Redesigning a minibinder against ribosomal protein bS20

The target is small ribosomal subunit protein bS20 from Chlamydiia.

Target sequence: MATKKDGKKAKRPTADKRMIQNEKRRVQNKNFRSKVKTAIKAFDKAAKETNTESVQSTLSAAHALLDKAAKRGIFKLNKTRRTKSRLALRAAAIKA

Starting minibinder sequence: DEDEEKEIKIKKLLIIVIIGIKVVKELAEKQGNERILELVKLLEEEVKDTISDDDKEDNIIFLKEAIEIIIDLIKILIKNQ

Backbone model:
């Protein structure tokens, strides 16, 4: 056996690799926040136009993104739950 | 001081919301409007959830939205008399 296992099995990322992973995570989180804002804006537009079909589709898209953002720790759980409830209430009021 | 003003505003808005919910329930029940009854029950649950939340500014925003929904529902119910 000519070589140590440790040289081929890096047990910790180098400082540069860790910095790259941190930056990738930061950009992904920014992208998720932007996707959530866009989905909520699409819902707001559908609600103002009273387009029931678009309201339901945009509601579902916003709910899915909010759940994913909360699961990733980007949004706090309580604010996520409240935002989803508010959107659902607005959608239900349009149907009434 | 600023928190005290928000607490007073929340209490005032909450009283209006509670009274509005009762009015909507009574009108919708007499008309047999099950859709509005279901909606107002969901609104009531969200109002209860908001009371337990310490984010006072967010509570004020929501309670104002709840009042707008209540007014719209009352208009529908009065129009259908």
């Amino acid at each position: 056996m000519a070589t140590k296992k440790d040289g081929k099995k890096a047990k910790r990322p180098t400082a540069d690799k860790r910095m790259i992973q941190n930056e990738k995570r930061r950009v992904q989180n920014k992208n998720f926040r932007s996707k959530v804002k866009t989905a909520i804006k699409a819902f707001d537009k559908a609600a103002k136009e009273t387009n029931t079909e678009s309201v339901q589709s945009t509601l579902s898209a916003a709910h899915a993104l909010l759940d994913k953002a909360a699961k990733r720790g980007i949004f706090k759980l309580n604010k996520t739950r409240r935002t989803k409830s508010r959107l659902a209430l607005r959608a239900a009021a349009i149907k009434a | 001081d600023e928190d005290e003003e928000k607490e007073i505003k929340i209490k005032k808005l909450l009283i209006i919301v509670i009274i509005g919910i009762k009015v909507v329930k009574e009108l919708a029940e007499k008309q047999g409007n099950e859709r509005i009854l279901e909606l107002v029950k969901l609104l009531e649950e969200e109002v209860k959830d908001t009371i337990s939340d310490d984010d006072k500014e967010d509570n004020i925003i929501f309670l104002k939205e709840a009042i707008e929904i209540i007014i719209d529902l009352i208009k529908i119910l009065i129009k259908n008399q």

All the structures and binding outcomes here are computed predictions, and none has been measured in an experiment.

The first variant, L42F/F62M, is predicted to bind worse than the starting design. It puts an aromatic ring on the binder's second helix and trades one on the third helix for a flexible methionine. Neither sequence docks reliably, so no contacts explain the loss, and the two changes cannot be judged separately. The starting sequence remains the working design.

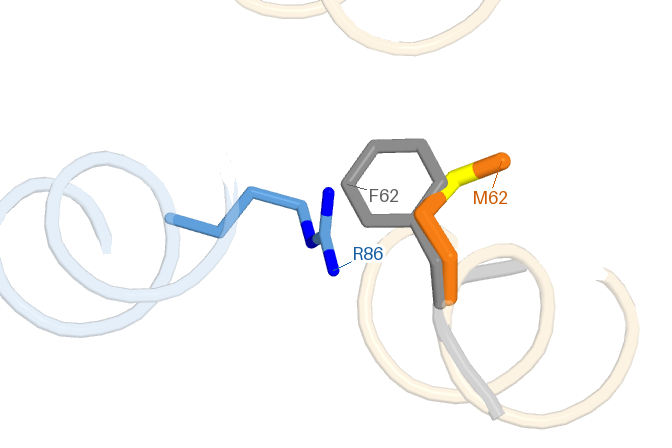
F62M near target R86, with the old binder superposed on the new pose and, as in every close-up, the old side chain gray, the new one orange and target residues blue. Dashes in these pictures mark polar contacts in a single prediction; only those that persist from model to model count as bonds in the text.

D55Y/F62L also has a negative predicted effect. A loop aspartate in the binder becomes tyrosine, and position 62 stays hydrophobic but loses its ring. The binder's placement is still uncertain, which leaves the cause open, and both changes are dropped.

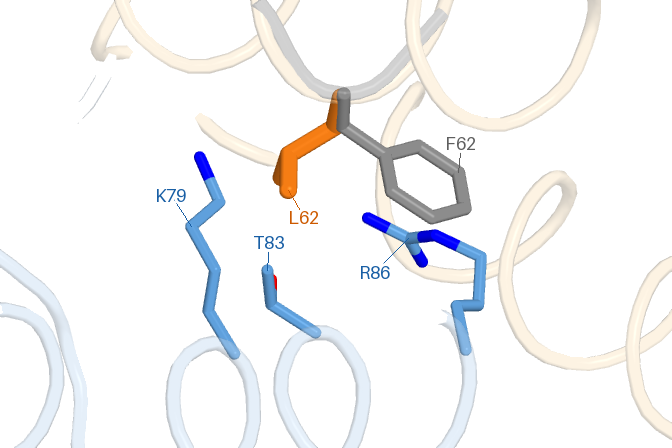
F62L with target K79, T83 and R86, the old binder superposed on the new pose.

L39R, on the binder's second helix, is predicted to diminish binding and is not kept. An extra positive charge may be unwelcome against a target so rich in lysine and arginine, but without a dependable model of the complex that is only a guess.

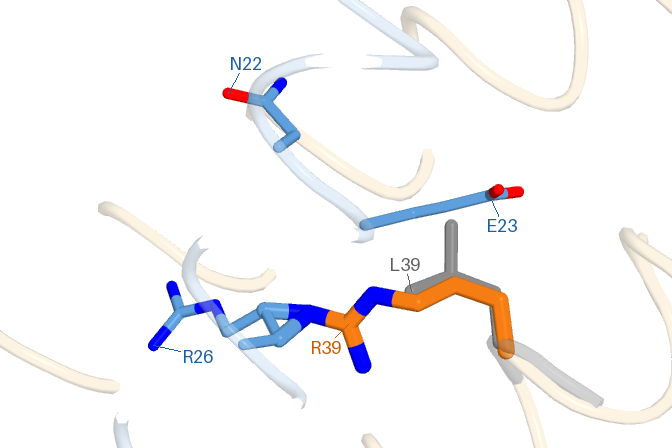
L39R with target N22, E23 and R26, the old binder superposed on the new pose.

L39Q is likewise predicted to bind worse, again with no settled docking. Glutamine is neutral, so charge alone cannot account for both results at this position. The two replacements share the loss of a hydrophobic side chain, which suggests that the leucine itself is useful. L39 stays.

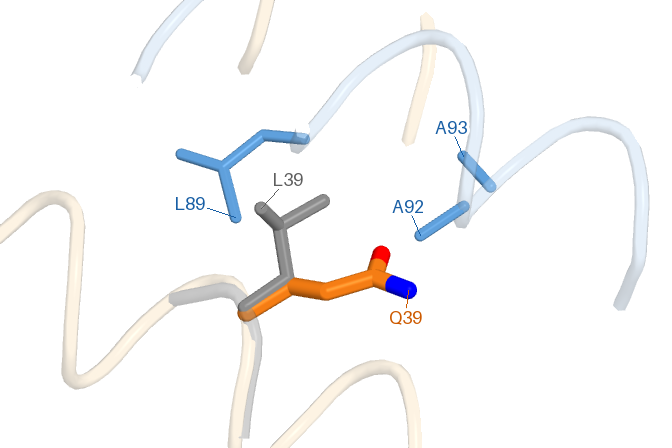
L39Q with target L89, A92 and A93, the old binder superposed on the new pose.

D58Y is predicted to destabilize the complex. It replaces a small acid on the binder's third helix with a bulky aromatic. Losing a negative charge could matter against this basic target, though the docking is too uncertain to name a partner. The change is discarded.

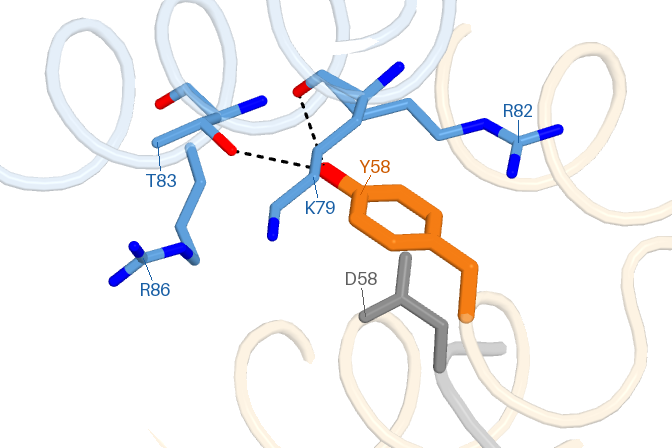
D58Y with target K79, R82, T83 and R86.

With E46Q, predicted binding is essentially unchanged. This second-helix side chain loses its charge while keeping its size and polarity, and the binder still has no well-defined position on the target. The working design remains the starting sequence.

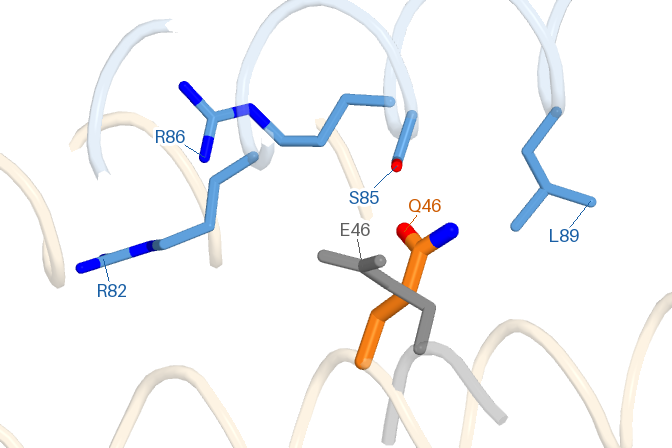
E46Q with target R82, S85, R86 and L89.

The predicted effect of L73F is neutral too. Enlarging this hydrophobic residue on the third helix leaves the docking as unresolved as before, and the leucine is retained.

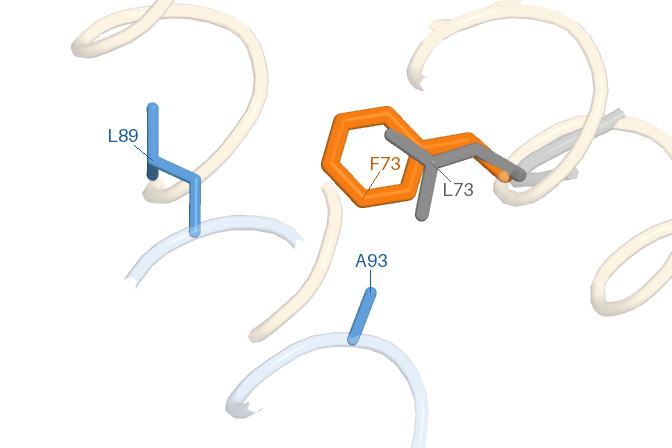
L73F with target L89 and A93, the old binder superposed on the new pose.

L42K/E46L is predicted to bind better, and the binder now takes up a credible position against the target's C-terminal helix. Binder K42 lies against target L89, while L46, a turn further along the second helix, nestles against target R82, S85 and R86. The pair in effect moves a leucine one turn along the helix and leaves a lysine where it was. Arginine and lysine both have hydrocarbon stems beneath their charged tips, so a plausible reading is that L46 covers the stems of the target arginines while the stem of K42 covers the target leucine. Since E46Q made no difference, removing the acid seems insufficient by itself, but the gain cannot be assigned to either change alone. Both enter the working design.

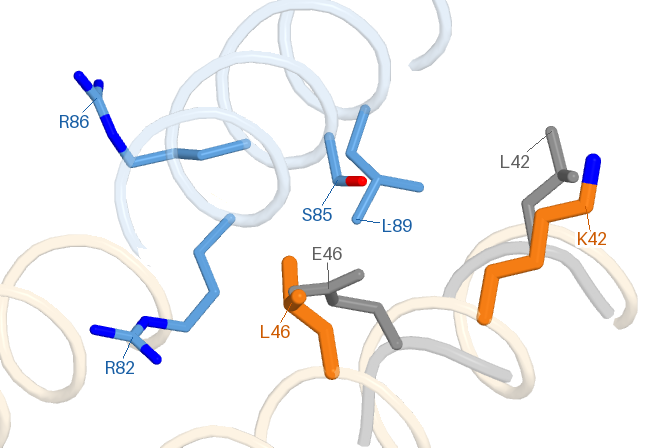
L42K/E46L with target R82, S85, R86 and L89.

E65D, on the third helix, is predicted to stabilize the complex. The glutamate already rests against target R86 and forms a salt bridge with it. Aspartate, shorter by a methylene, preserves those interactions and also pairs with target R90. Elsewhere, binder D53 comes into contact with target R82, and binder E68 gives up its own salt bridge to R90. The shorter acid probably holds its carboxylate in a better place between the arginines, which lie a helical turn apart. D65 is carried forward.

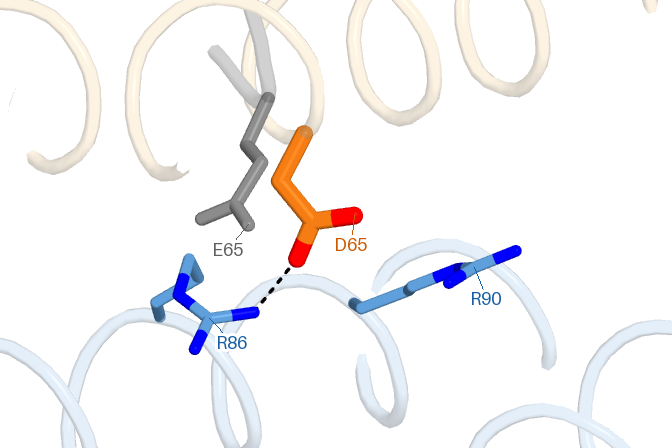
E65D with target R86 and R90.

K42P is predicted to bind far worse. Where the lysine lay against target L89, there is now no trustworthy docking at all. Proline lacks the amide hydrogen needed for a helical hydrogen bond, so it probably distorts the second helix, which also presents binder L46 to the target. The working design keeps K42.

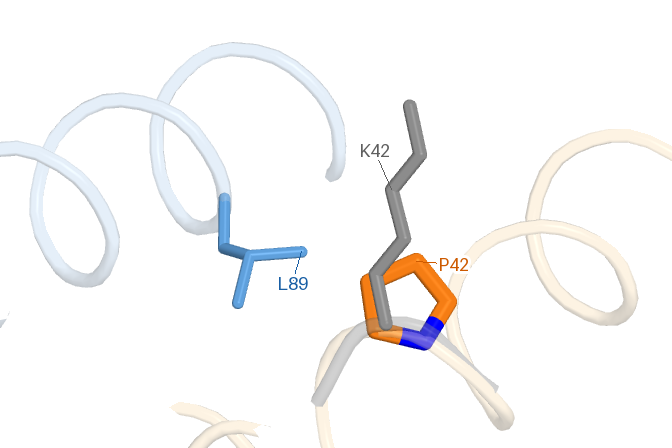
K42P with target L89.

For L46V, the predicted effect is negative. Leucine fits against target R82, S85 and R86, whereas valine only grazes S85 and L89. A new salt bridge between binder D72 and target R90 does not make up the difference. Valine is shorter, and its branching next to the backbone is less comfortable in a helix, so hydrophobicity without reach appears insufficient here. L46 is retained.

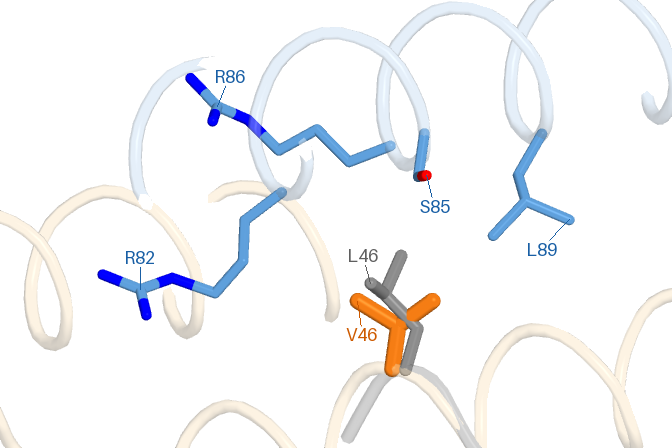
L46V with target R82, S85, R86 and L89.

D65L is predicted to diminish binding. Leucine still touches target R86 but cannot form the aspartate's salt bridges to R86 and R90. Binder D58 picks up a salt bridge to R86, yet the variant still falls short. Taken with E65D, this suggests that position 65 needs a well-placed negative charge more than nonpolar contact, and the aspartate stays.

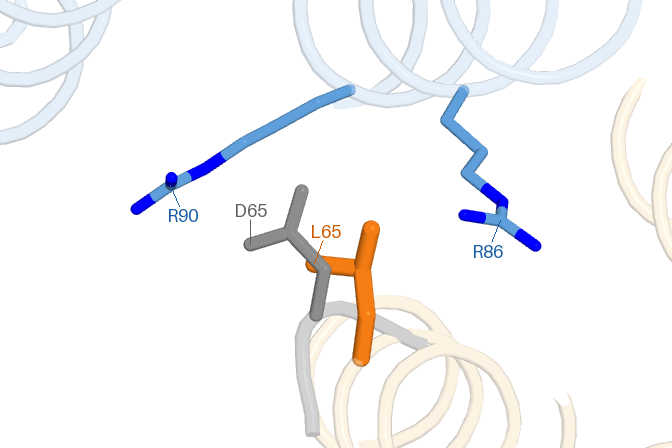
D65L with target R86 and R90.

F62T is predicted to boost binding. Phenylalanine and threonine both sit against target R86, so the visible difference lies elsewhere: on the binder's second helix, D49 gains contact and a salt bridge with target R82, while T50 loses its contact with that arginine. A smaller residue at 62 may let the helices settle differently around the target arginines. The earlier methionine and leucine are both larger than threonine, and they came with other changes in a binder that had no defined docking, so they are a poor test of that idea. T62 joins the working design.

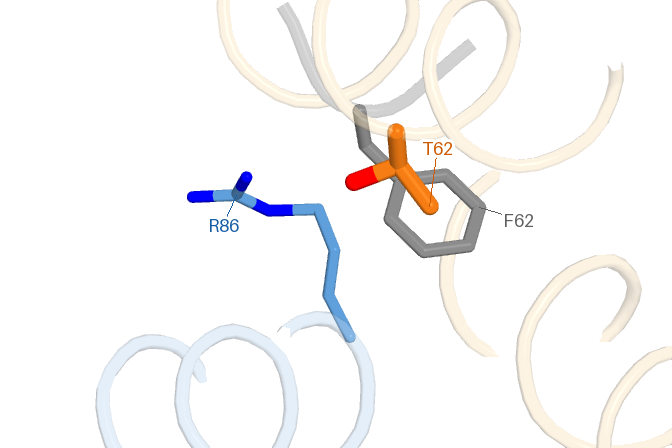
F62T with target R86.

T62W has a strongly negative predicted effect. Tryptophan reaches target R82 as well as the R86 that threonine touches, but binder L46 loses its hold on both arginines, and a salt bridge between binder D49 and target R81 disappears. The large ring seems to compete with L46 for the same patch, showing how a residue can gain contacts at the expense of the interface around it. Threonine is kept.

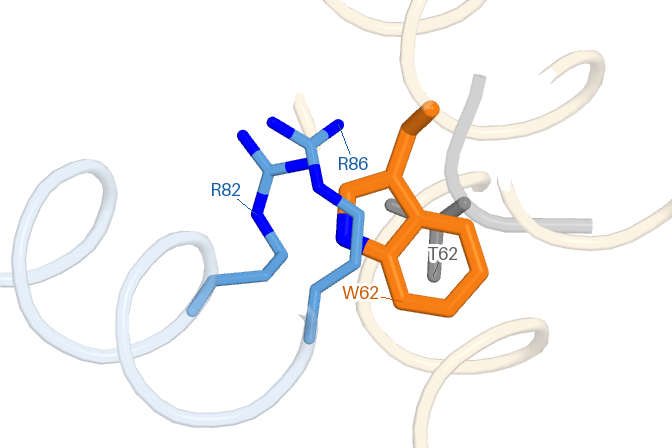
T62W with target R82 and R86.

The D58E variant is predicted to bind better. Either acid forms a salt bridge with target R82, and the new contact appears further along the third helix, where binder I69 meets target A93. The extra methylene may allow the charge pair to hold while the helix sits more snugly against the target, although the contacts do not establish this. A preference for an acid here would also fit the earlier loss with D58Y. E58 is adopted.

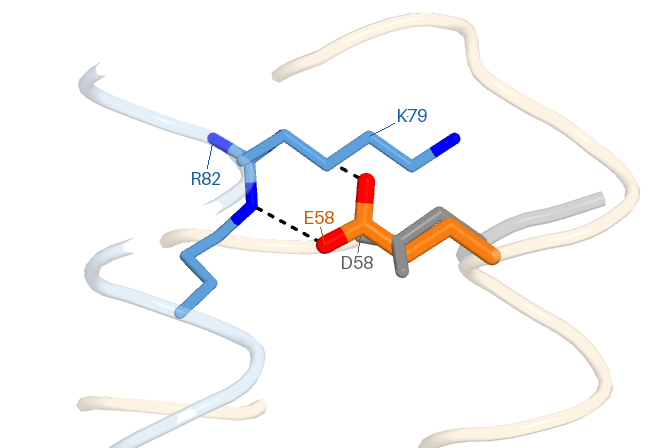
D58E with target K79 and R82.

R35H/D49I, both on the second helix, is predicted to destabilize the complex severely. Binder R35 only brushes target A92 and A96, and histidine makes firmer contact with A96. At position 49, isoleucine touches target R82 as the aspartate did, but offers no negative charge to this basic patch. Binder N59 gains a hydrogen bond to R82, while binder L46 loses target S85 and binder I69 loses target A93. The missing acid and the loosened packing are plausible causes, but neither change is tested alone. Both are rejected.

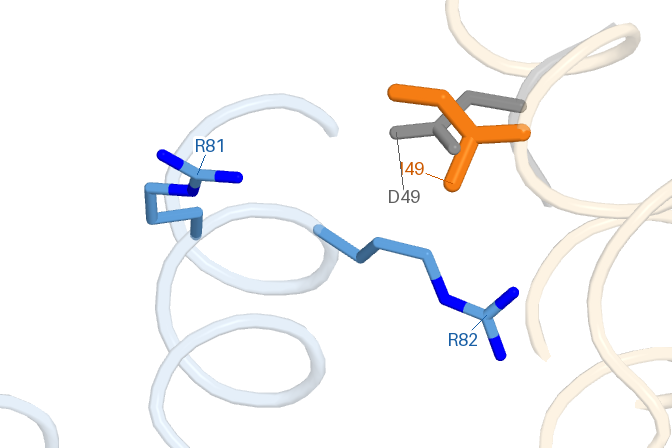
D49I with target R81 and R82.

D72L leaves predicted binding about where it was. The aspartate, on the third helix, contacts target A93, and leucine extends that contact to I94. A hydrophobic residue looks like the natural match for these neighbors, and the contacts do not explain why it brings no benefit. The working design keeps D72.

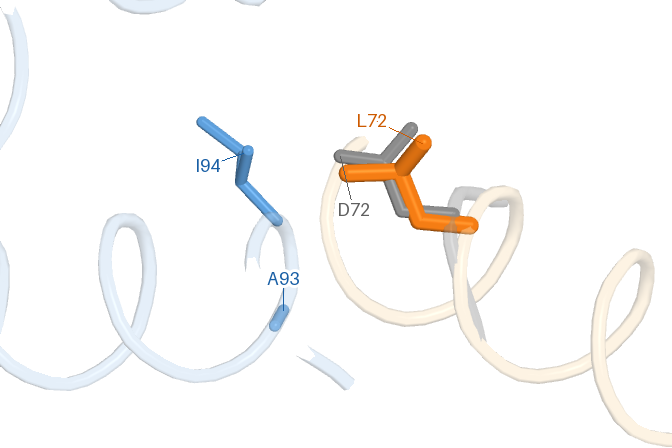
D72L with target A93 and I94.

The predicted effect of E68I is positive. The glutamate, whose salt bridge to target R90 was lost with E65D, has no consistent partner on the target. Isoleucine at this third-helix position lies against R90. With binder D65 already pairing with that arginine's charge, a nonpolar neighbor for its stem is probably more useful than another acid. The change is kept.

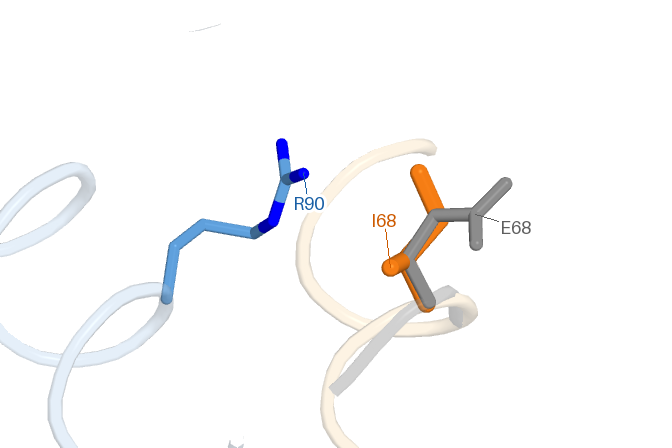
E68I with target R90.

The best design overall is therefore L42K/E46L/D58E/F62T/E65D/E68I. It is predicted to bind far better than the starting design, and its interface is modelled with confidence.

Final sequence: DEDEEKEIKIKKLLIIVIIGIKVVKELAEKQGNERILELVKKLEELVKDTISDDDKEENIITLKDAIIIIIDLIKILIKNQ

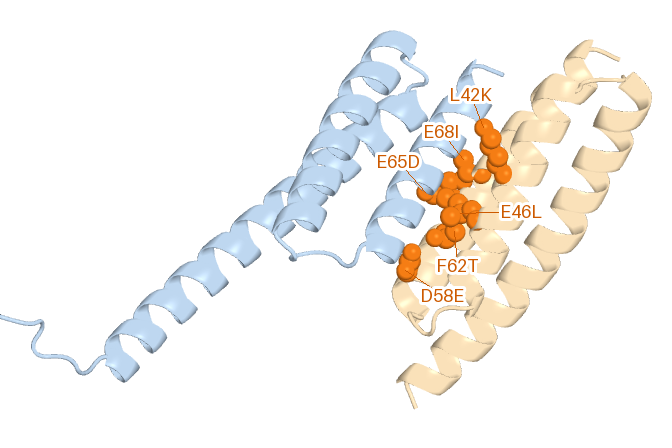
The whole final complex, with the target pale blue, the binder pale orange and the side chains that differ from the start as orange spheres.

The predictions favor a binder that lays its second and third helices along the target's C-terminal helix and meets the basic stretch there with well-placed acids. In the final model, binder D55 pairs with target K79, D49 with R81, D53 and E58 with R82, and D65 with R86 and R90, despite lying close to the like-charged target D44. The preferred length of the acid depends on the site, with glutamate favored at 58 and aspartate at 65.

The predictions also favor uncharged side chains of the right size against those arginines: leucine at binder position 46 across target R82, S85, R86 and L89, a small threonine at 62 alongside binder I61 on target R86, and isoleucine at 68 on target R90. Toward its end the target helix becomes mostly nonpolar. There, binder K42, L43 and I69 cover target L89, binder L39 meets target A92, binder I69, D72 and L73 surround target A93, and binder I76 reaches target A96. Extra hydrophobic bulk at 72 brings no predicted gain, nor does it at 73 in the starting design.

The changes to avoid, by these predictions, are proline in the helix at 42, a large aromatic at 62, a shorter branched residue at 46, loss of the acid at 58 or 65, and the R35H/D49I pair. Polar replacements for L39 are also disfavored, though they are tested only in the starting design, where the docking is uncertain.